# Substitutions in a nanobody designed against an (S)-ureidoglycine aminohydrolase cupin domain

The target was an (S)-ureidoglycine aminohydrolase cupin domain-containing protein from Gammaproteobacteria.

Target sequence: MPVTIDKVVAFSHHPLAPTASEPPPERRFEGTPKQGTANYFTDSTRQLDAGFWESEPGKWHAVSERNEFCYILEGHVRIADEQGNSKDFRKGDAFMIPYGFKGTWQILEFTKKYYVIFVPESR

Starting nanobody, numbered sequentially along the chain: QVQLVESGGGLVQPGGSLRLSCAASRSFTSDLRLGWYRQAPGKERESVASHISEDRTIYADSVKGRFTISRDNAKNTVYLQMNSLKPEDTAVYYCTTYDRVTDYRSWGQGTQVTVSS

Folding the sequences together gives this model.
């Protein structure tokens, strides 16, 4: 059967209520940010996911076991490595968090992003 | 966090079988990948079997056809059935879960499997 237009997923046309979460206590440096995730697409191999994420201000430790594309819809994100070198991202910025990155995420203003994550089957 | 406890390891002769079990402290979600890794002395930990979804399991070439991963959601348990065991399978076997959505991985403490005559 061909894949037709009804399989094309438009995030903005059919908004999902985000599922609430927060960083686990052992990873938190600042705040207890309320976070939300709405996962709009998972491919048939369960290697690729795409969706929407939001977070209140906070700071937490991250160890990435996936490749993640991020596009910032609003807010302010600071990503820092273990040496303290950082990059800031705001509305309209796009970036990749590559597999193996260790450092911190800091949300400086309420932030919304689109994401695409890829996790190879061998992980 | 998910706590994982392995059992079922032991000493077995070449050609024998063992079934490893891994009990989880919480129910498995559909977002979790379940797996077994092993580490032989002096070697890096390597993937043995991964349960990606109901329709997709991945095995290391060295164990294909001999090992089978399975899950029992009612018991919050994942299994590794190991048949036709070889001395080269001797290792500590670790159960693992990985949550793609949160990017969190959990490990068990491991169970020893020794294959020798």
């Amino acid at each position: 059967m061909p894949v037709t237009i009804d399989k094309v997923v438009a995030f903005s046309h059919h908004p999902l209520a985000p599922t609430a979460s927060e960083p686990p206590p052992e990873r938190r440096f600042e705040g207890t940010p309320k976070q939300g995730t709405a996962n709009y697409f998972t491919d048939s191999t369960r290697q690729l996911d795409a969706g929407f994420w939001e977070s209140e201000p906070g700071k937490w430790h991250a160890v990435s076991e996936r490749n993640e594309f991020c596009y910032i819809l609003e807010g302010h994100v600071r990503i820092a490595d273990e040496q303290g070198n950082s990059k800031d991202f705001r509305k309209g910025d796009a970036f990749m968090i590559p597999y193996g990155f260790k450092g911190t995420w800091q949300i400086l203003e309420f932030t919304k992003k689109y994401y695409v994550i890829f996790v190879p089957e061998s992980r | 966090q998910v706590q994982l406890v392995e059992s079922g390891g032991g000493l077995v002769q070449p050609g024998g079988s063992l079934r490893l079990s891994c009990a989880a402290s919480r129910s498995f979600t559909s977002d979790l990948r379940l797996g077994w890794y092993r580490q032989a002395p002096g070697k890096e930990r390597e993937s043995v079997a991964s349960h990606i979804s109901e329709d997709r399991t991945i095995y290391a070439d060295s164990v294909k056809g001999r090992f089978t991963i399975s899950r029992d959601n009612a018991k919050n348990t994942v299994y590794l059935q190991m048949n036709s065991l070889k001395p080269e399978d001797t290792a500590v076997y670790y159960c693992t879960t990985y949550d793609r959505v949160t990017d969190y991985r959990s490990w068990g403490q491991g169970t020893q499997v020794t294959v020798s005559s």

All structures and outcomes described here were computed, and none was measured experimentally.

## 1. S30T + I58K + R105K

The S30T + I58K + R105K mutant was predicted to bind far worse than the starting nanobody, the initial working design. In CDR1, T30 gained a backbone hydrogen bond to target R46, and in CDR2, K58 added a salt bridge to target E121. In CDR3, K105 kept arginine's salt bridge to target E65 but lost its packing. The new polar contacts apparently could not compensate.

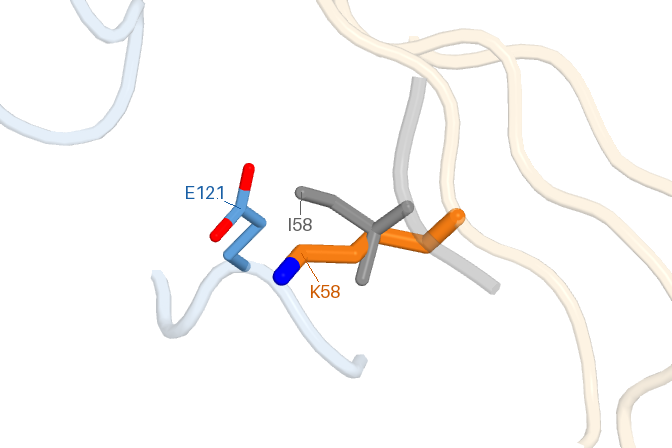
I58K beside target E121, with the old side chain gray, the new one orange and target residues blue. In every panel, a dashed line is a polar contact in that particular model; the text goes by what most predictions agree on, which may be fewer bonds.

## 2. I52T + I58K

With I52T + I58K, modelled affinity was lower than that of the working design. K58 lay against target E121 and S122, but the smaller T52 only grazed E121, where isoleucine had rested. Binder R33 also lost its hydrogen bond to the target R123 backbone.

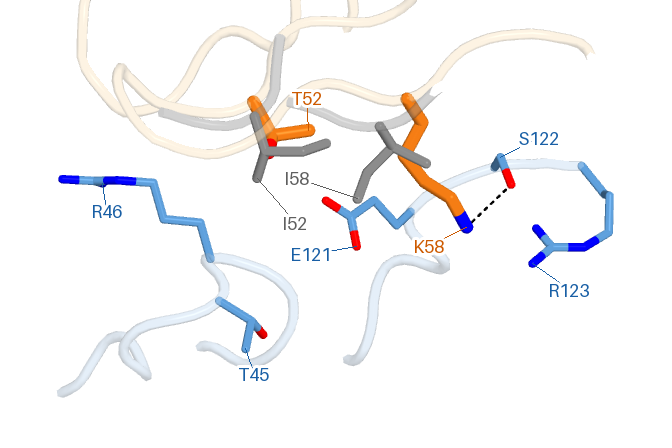
I52T and I58K with target T45, R46 and E121 to R123.

## 3. Y98M + D103Y

Introducing Y98M + D103Y into CDR3 was expected to weaken binding greatly. M98 kept tyrosine's contact with target V119 but not with E65. Y103 gave up aspartate's hydrogen bond to the target E65 backbone and reached D49, I117 and V119. The pose shifted, and binder R33 lost three hydrogen bonds to the target's C-terminal backbone.

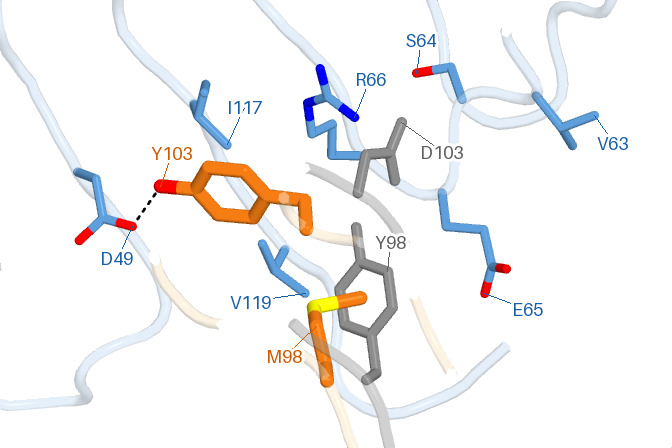
Y98M and D103Y with target D49, V63 to R66, I117 and V119.

## 4. V101D

The V101D mutant bound far worse in the prediction. Valine had rested on target T37 and made a backbone hydrogen bond to R66, whereas aspartate held no lasting contact. A carboxylate is costly to strip of water, so this site probably preferred a nonpolar side chain.

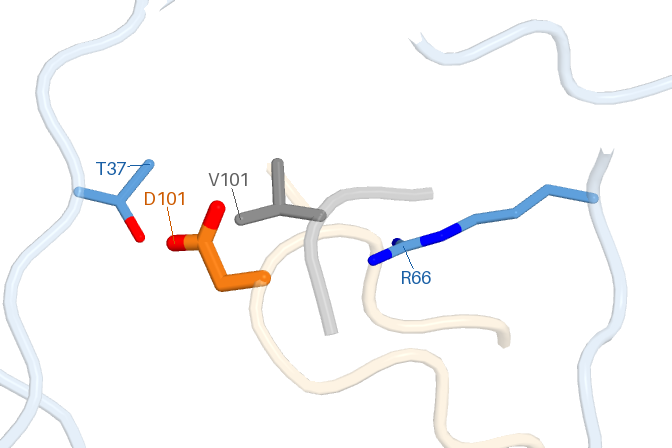
V101D with target T37 and R66.

## 5. Y104D + R105Y

Computed affinity was much lower for Y104D + R105Y. Y104 had lain against target P24 and R27, and R105 had paired with target E65. The mutant could not be placed reliably, so blaming the loss of either contact remained an inference.

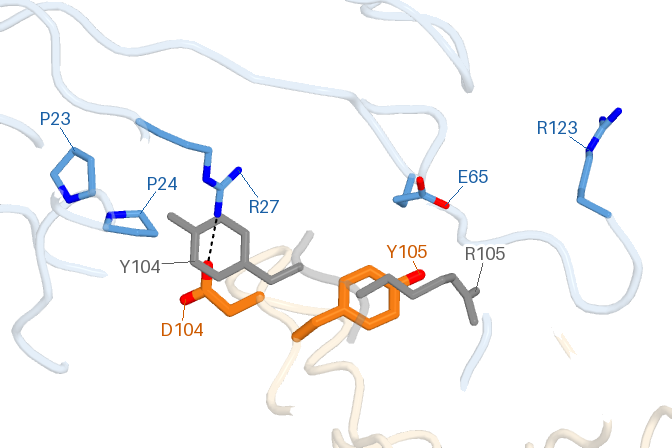
Y104D and R105Y with target P23, P24, R27, E65 and R123.

## 6. R56K + I58E + R100Q

Introducing R56K + I58E + R100Q left predicted binding about the same. K56 retained the salt bridge to target E121, while E58 hydrogen-bonded to target S122 but sat near E121's like charge. Q100 traded arginine's salt bridge to target D49 for a hydrogen bond and removed a positive charge from beside target R46. Gains and losses may have cancelled.

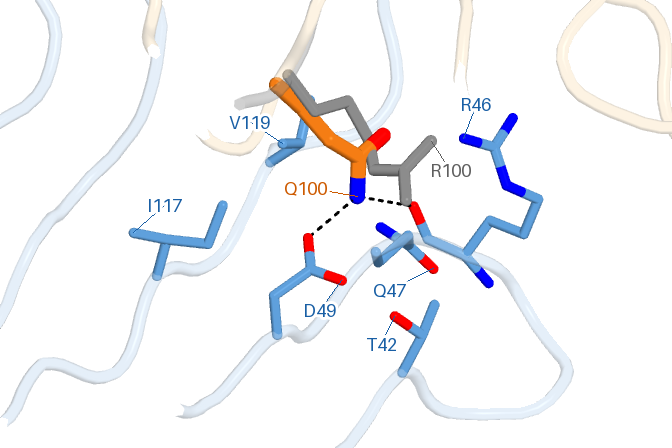
R100Q with target T42, R46, Q47, D49, I117 and V119.

## 7. R56V + Y98R

The R56V + Y98R mutant was predicted to bind far worse. Valine could not reproduce R56's salt bridge to target E121, and arginine replaced a ring that had covered target E65 and V119. No dependable pose emerged, leaving the new contacts unknown.

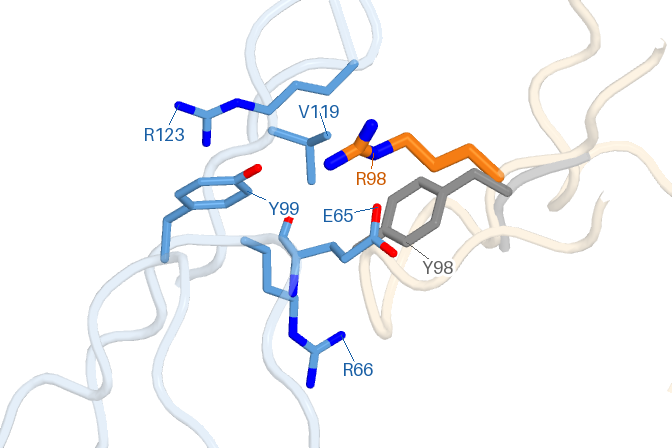
Y98R, laid onto the earlier design's pose, with target E65, R66, V119 and R123.

## 8. R33Y + L34M + I52L

Modelled affinity fell with R33Y + L34M + I52L. R33 had hydrogen-bonded to the backbone of target R46, V119, P120 and R123, and tyrosine kept only the first of these bonds, plausibly because one hydroxyl cannot replace a guanidinium's several donors. L52 exchanged packing on target E121 for a backbone hydrogen bond to R46. Position 34 stayed out of contact.

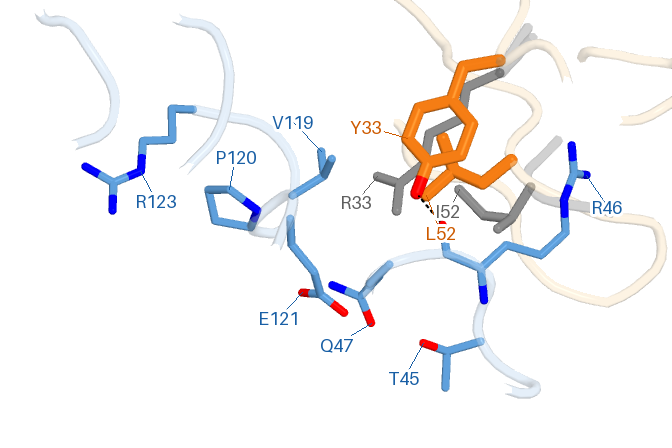
R33Y and I52L with target R46, V119 to E121 and R123.

## 9. I58N

Introducing I58N was expected to improve binding, and this mutant became the working design. Asparagine lay against target E121 as isoleucine had, while binder S47 and S50 gained hydrogen bonds to the backbone of target S122 and E121, respectively. The smaller, polar residue may have let this loop settle against the nanobody, although some CDR3 contacts were lost.

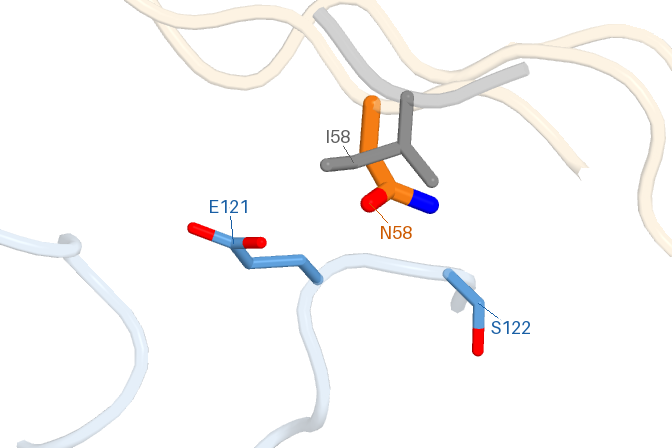
I58N with target E121 and S122.

## 10. S53T + E54D + N58V

The S53T + E54D + N58V mutant bound worse than the new working design in the model. T53 still touched target R46, position 54 remained free, and V58 still met target E121. However, the hydrogen bonds just gained by binder S47 and S50 disappeared, which may have accounted for the decline.

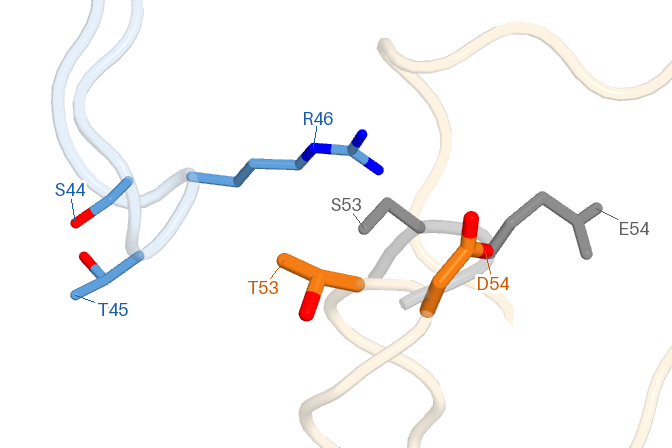
S53T and E54D with target S44, T45 and R46.

## 11. D31Y + V101L

Predicted affinity was higher with D31Y + V101L, and both substitutions were carried forward. D31 had made no persistent contact, whereas Y31 packed against target N39 and hydrogen-bonded to it. V101 had by now only brushed target T37 and R66, but the longer leucine reached N39, D49 and Y115 and restored the backbone bond to R66. Together they probably covered an underused strand surface.

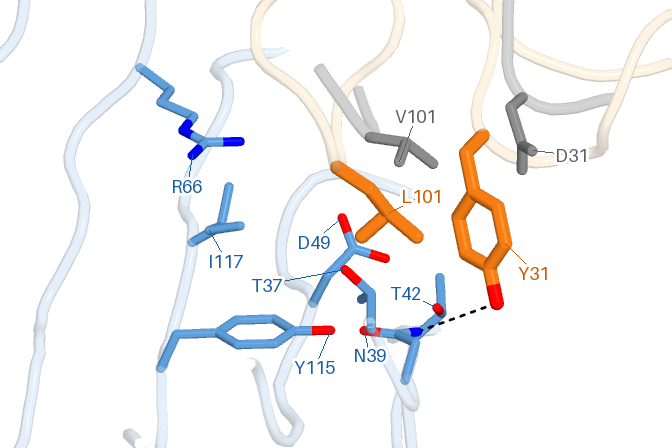
D31Y and V101L with target T37, N39, D49, R66 and Y115.

## 12. Y98F + T102L + D103L

Introducing Y98F + T102L + D103L greatly weakened computed binding. F98 kept tyrosine's packing, and position 102 remained marginal. L103 lay along target V63 to R66 but lost aspartate's hydrogen bond to the E65 backbone and the salt bridge it had formed with R66. Nonpolar contact seemed a poor exchange in this charged loop.

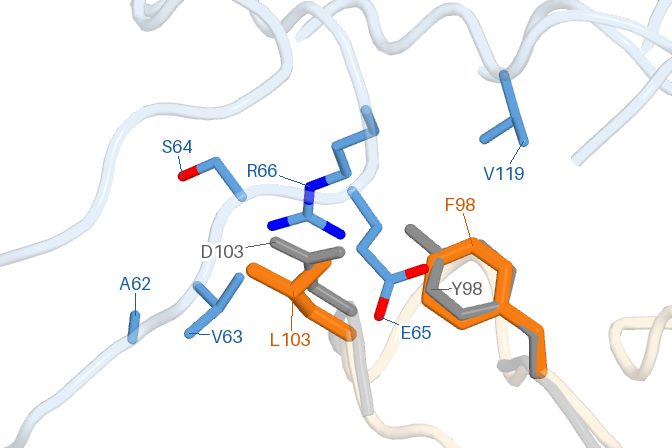
Y98F and D103L with target V63 to R66 and V119.

## 13. S50N + S53A + N58I

The S50N + S53A + N58I mutant was predicted to bind about equally well and was not adopted. I58 lost the hydrogen bond that N58 now made to the target E121 backbone, but N50 bonded to the backbone of E121 and R123, perhaps compensating. A53 touched target R46 as serine had.

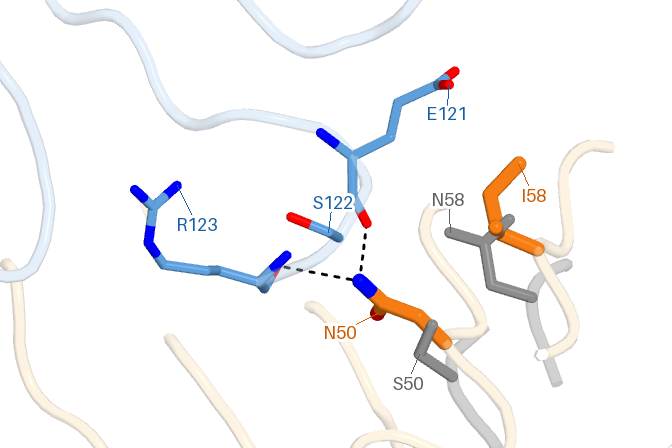
S50N and N58I with target E121, S122 and R123.

## 14. S53E + R100A

Modelled affinity dropped sharply with S53E + R100A. E53 gained a salt bridge to target R46, but alanine lost R100's salt bridge to target D49, its hydrogen bond to the R46 backbone and its packing on R46 and V119. Binder Y31 also left target N39. The truncation probably cost more than the new ion pair returned.

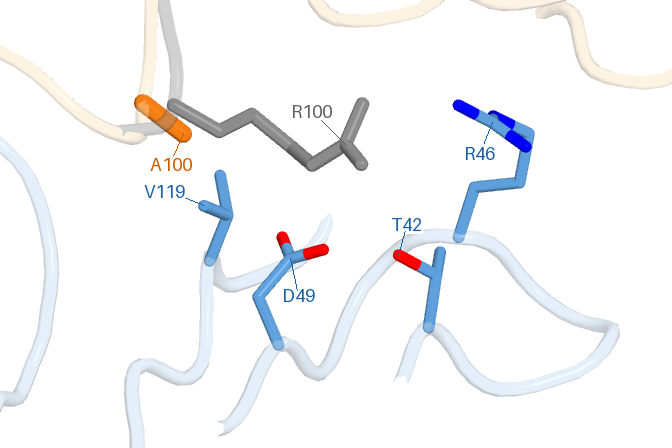
R100A with target T42, R46, D49 and V119.

## 15. Y98K + L101F

Introducing Y98K + L101F was expected to weaken binding severely. K98 hydrogen-bonded to the target E65 backbone but no longer covered V119. F101 kept leucine's contacts with target N39 and D49 but not Y115, and binder Y31 lost N39. The rigid ring may have fitted less well, though its effect was not isolated.

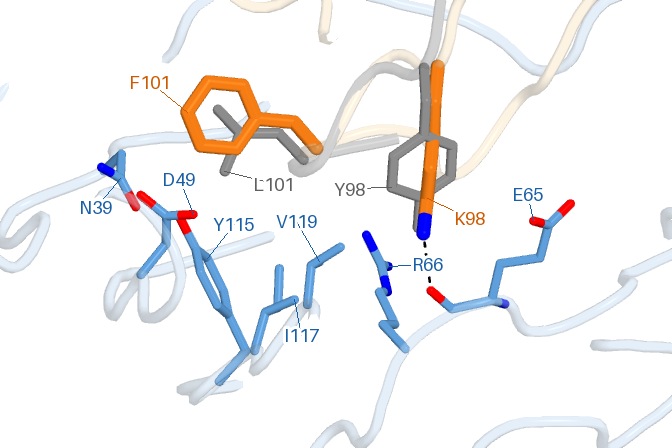
Y98K and L101F with target N39, D49, E65, Y115 and V119.

## 16. N58K

The N58K mutant bound about as well as the working design in the prediction, and N58 was retained. Lysine replaced the hydrogen bond to the target E121 backbone with packing against that residue. No salt bridge formed, so the opposite charge apparently offered no advantage.

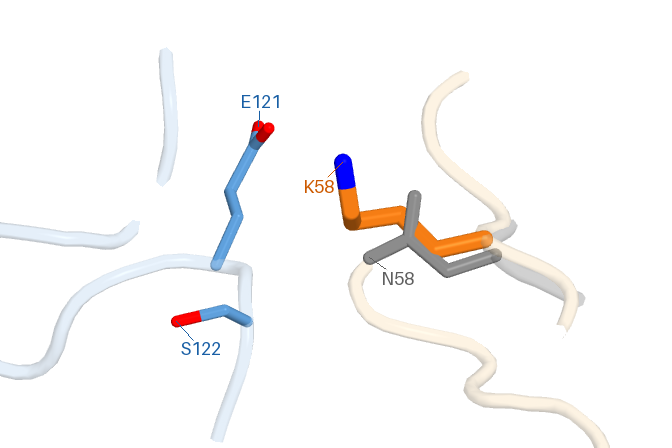
N58K with target E121 and S122.

## 17. R33Q + R100M + D103G

Computed affinity was far lower for R33Q + R100M + D103G. Q33 lost arginine's hydrogen bonds to the target backbone, M100 still touched target V119 but could not pair with D49, and G103 scarcely reached target V63 and R66. Much of the polar network thus vanished at once.

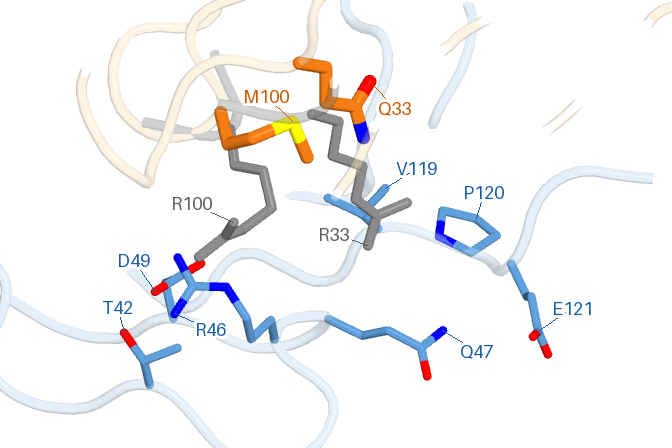
R33Q and R100M with target R46, D49, V119 and P120.

## 18. Y31L + R56T

Introducing Y31L + R56T weakened predicted binding markedly. Leucine lacked tyrosine's hydroxyl and only skimmed target N39, while threonine lost both R56's contact with target T45 and its salt bridge to E121. Both replacements were probably too short to reach their partners properly.

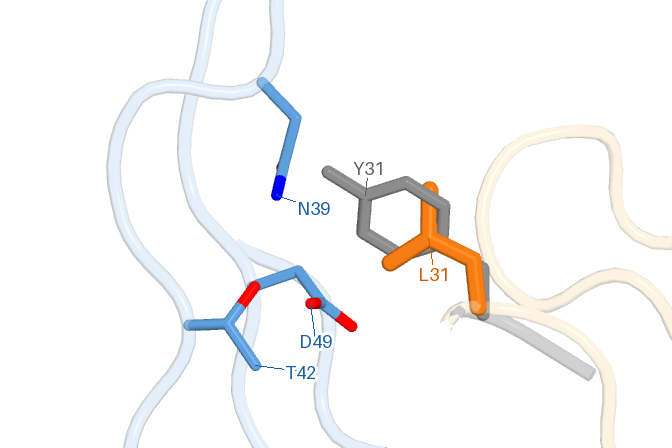
Y31L with target N39, T42 and D49.

## 19. S30I + E54D + R56K

The S30I + E54D + R56K mutant was predicted to bind better and became the working design. I30 packed against target R46 in place of serine's backbone hydrogen bond, and the previously free position 54 now grazed R46. K56 lay against target E121 without arginine's salt bridge, while binder D103 gained a hydrogen bond to target S64. Nonpolar cover of R46 may have helped, but no substitution could be credited alone.

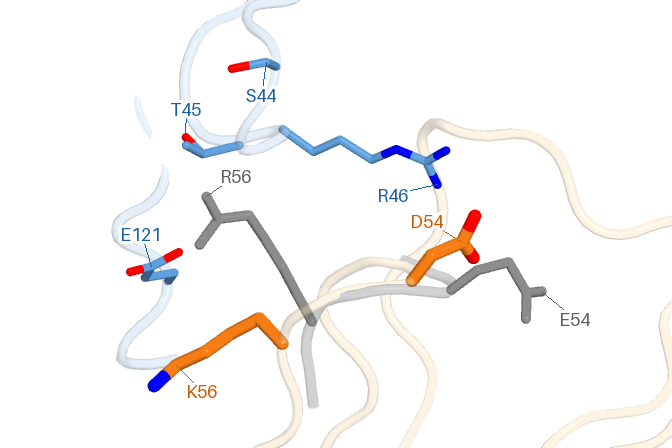
E54D and R56K with target S44, T45, R46 and E121.

## The final design and the target's preferences

The best design carried S30I + D31Y + E54D + R56K + I58N + V101L. Its interface was modelled with confidence, and it was predicted to bind far better than the starting nanobody.

Final sequence: QVQLVESGGGLVQPGGSLRLSCAASRSFTIYLRLGWYRQAPGKERESVASHISDDKTNYADSVKGRFTISRDNAKNTVYLQMNSLKPEDTAVYYCTTYDRLTDYRSWGQGTQVTVSS

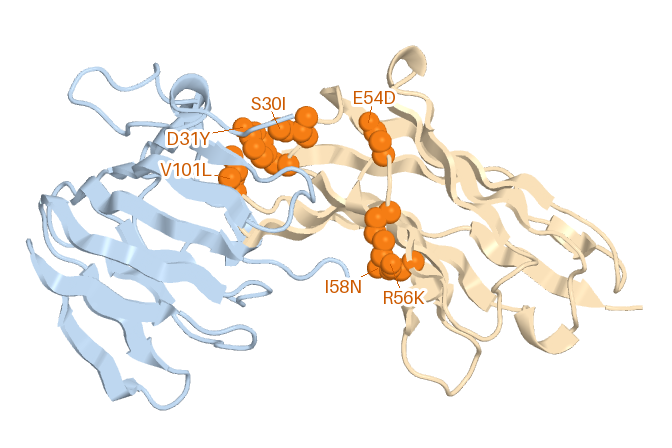
The whole final complex, with the target pale blue, the binder pale orange and side chains differing from the start as orange spheres.

The predictions favored long hydrogen-bond donors at the center of the interface: binder R33 for the backbone of target R46, V119 and P120, and binder R100 for target D49, although glutamine at 100 was tolerated in one combination. They also favored binder D103 beside target S64 to R66, and binder R105 paired with target E65. Among the binder's aromatic residues, Y98 covered target E65 and V119, Y104 lay on target P24 and R27, and Y31 engaged target N39 alongside the aliphatic L101.

Around target R46 and E121, the favored binder residues were isoleucine at 30 and 52, a long basic side chain at 56, and asparagine or lysine at 58. The predictions argued against an acid at 101, short side chains at 56 or 100, and trading the polar contacts of 33 or 103 for bulk. An added salt bridge did not ensure improvement. Because most substitutions were tested in groups, these preferences were largely inferred, with the most direct evidence at binder positions 58 and 101.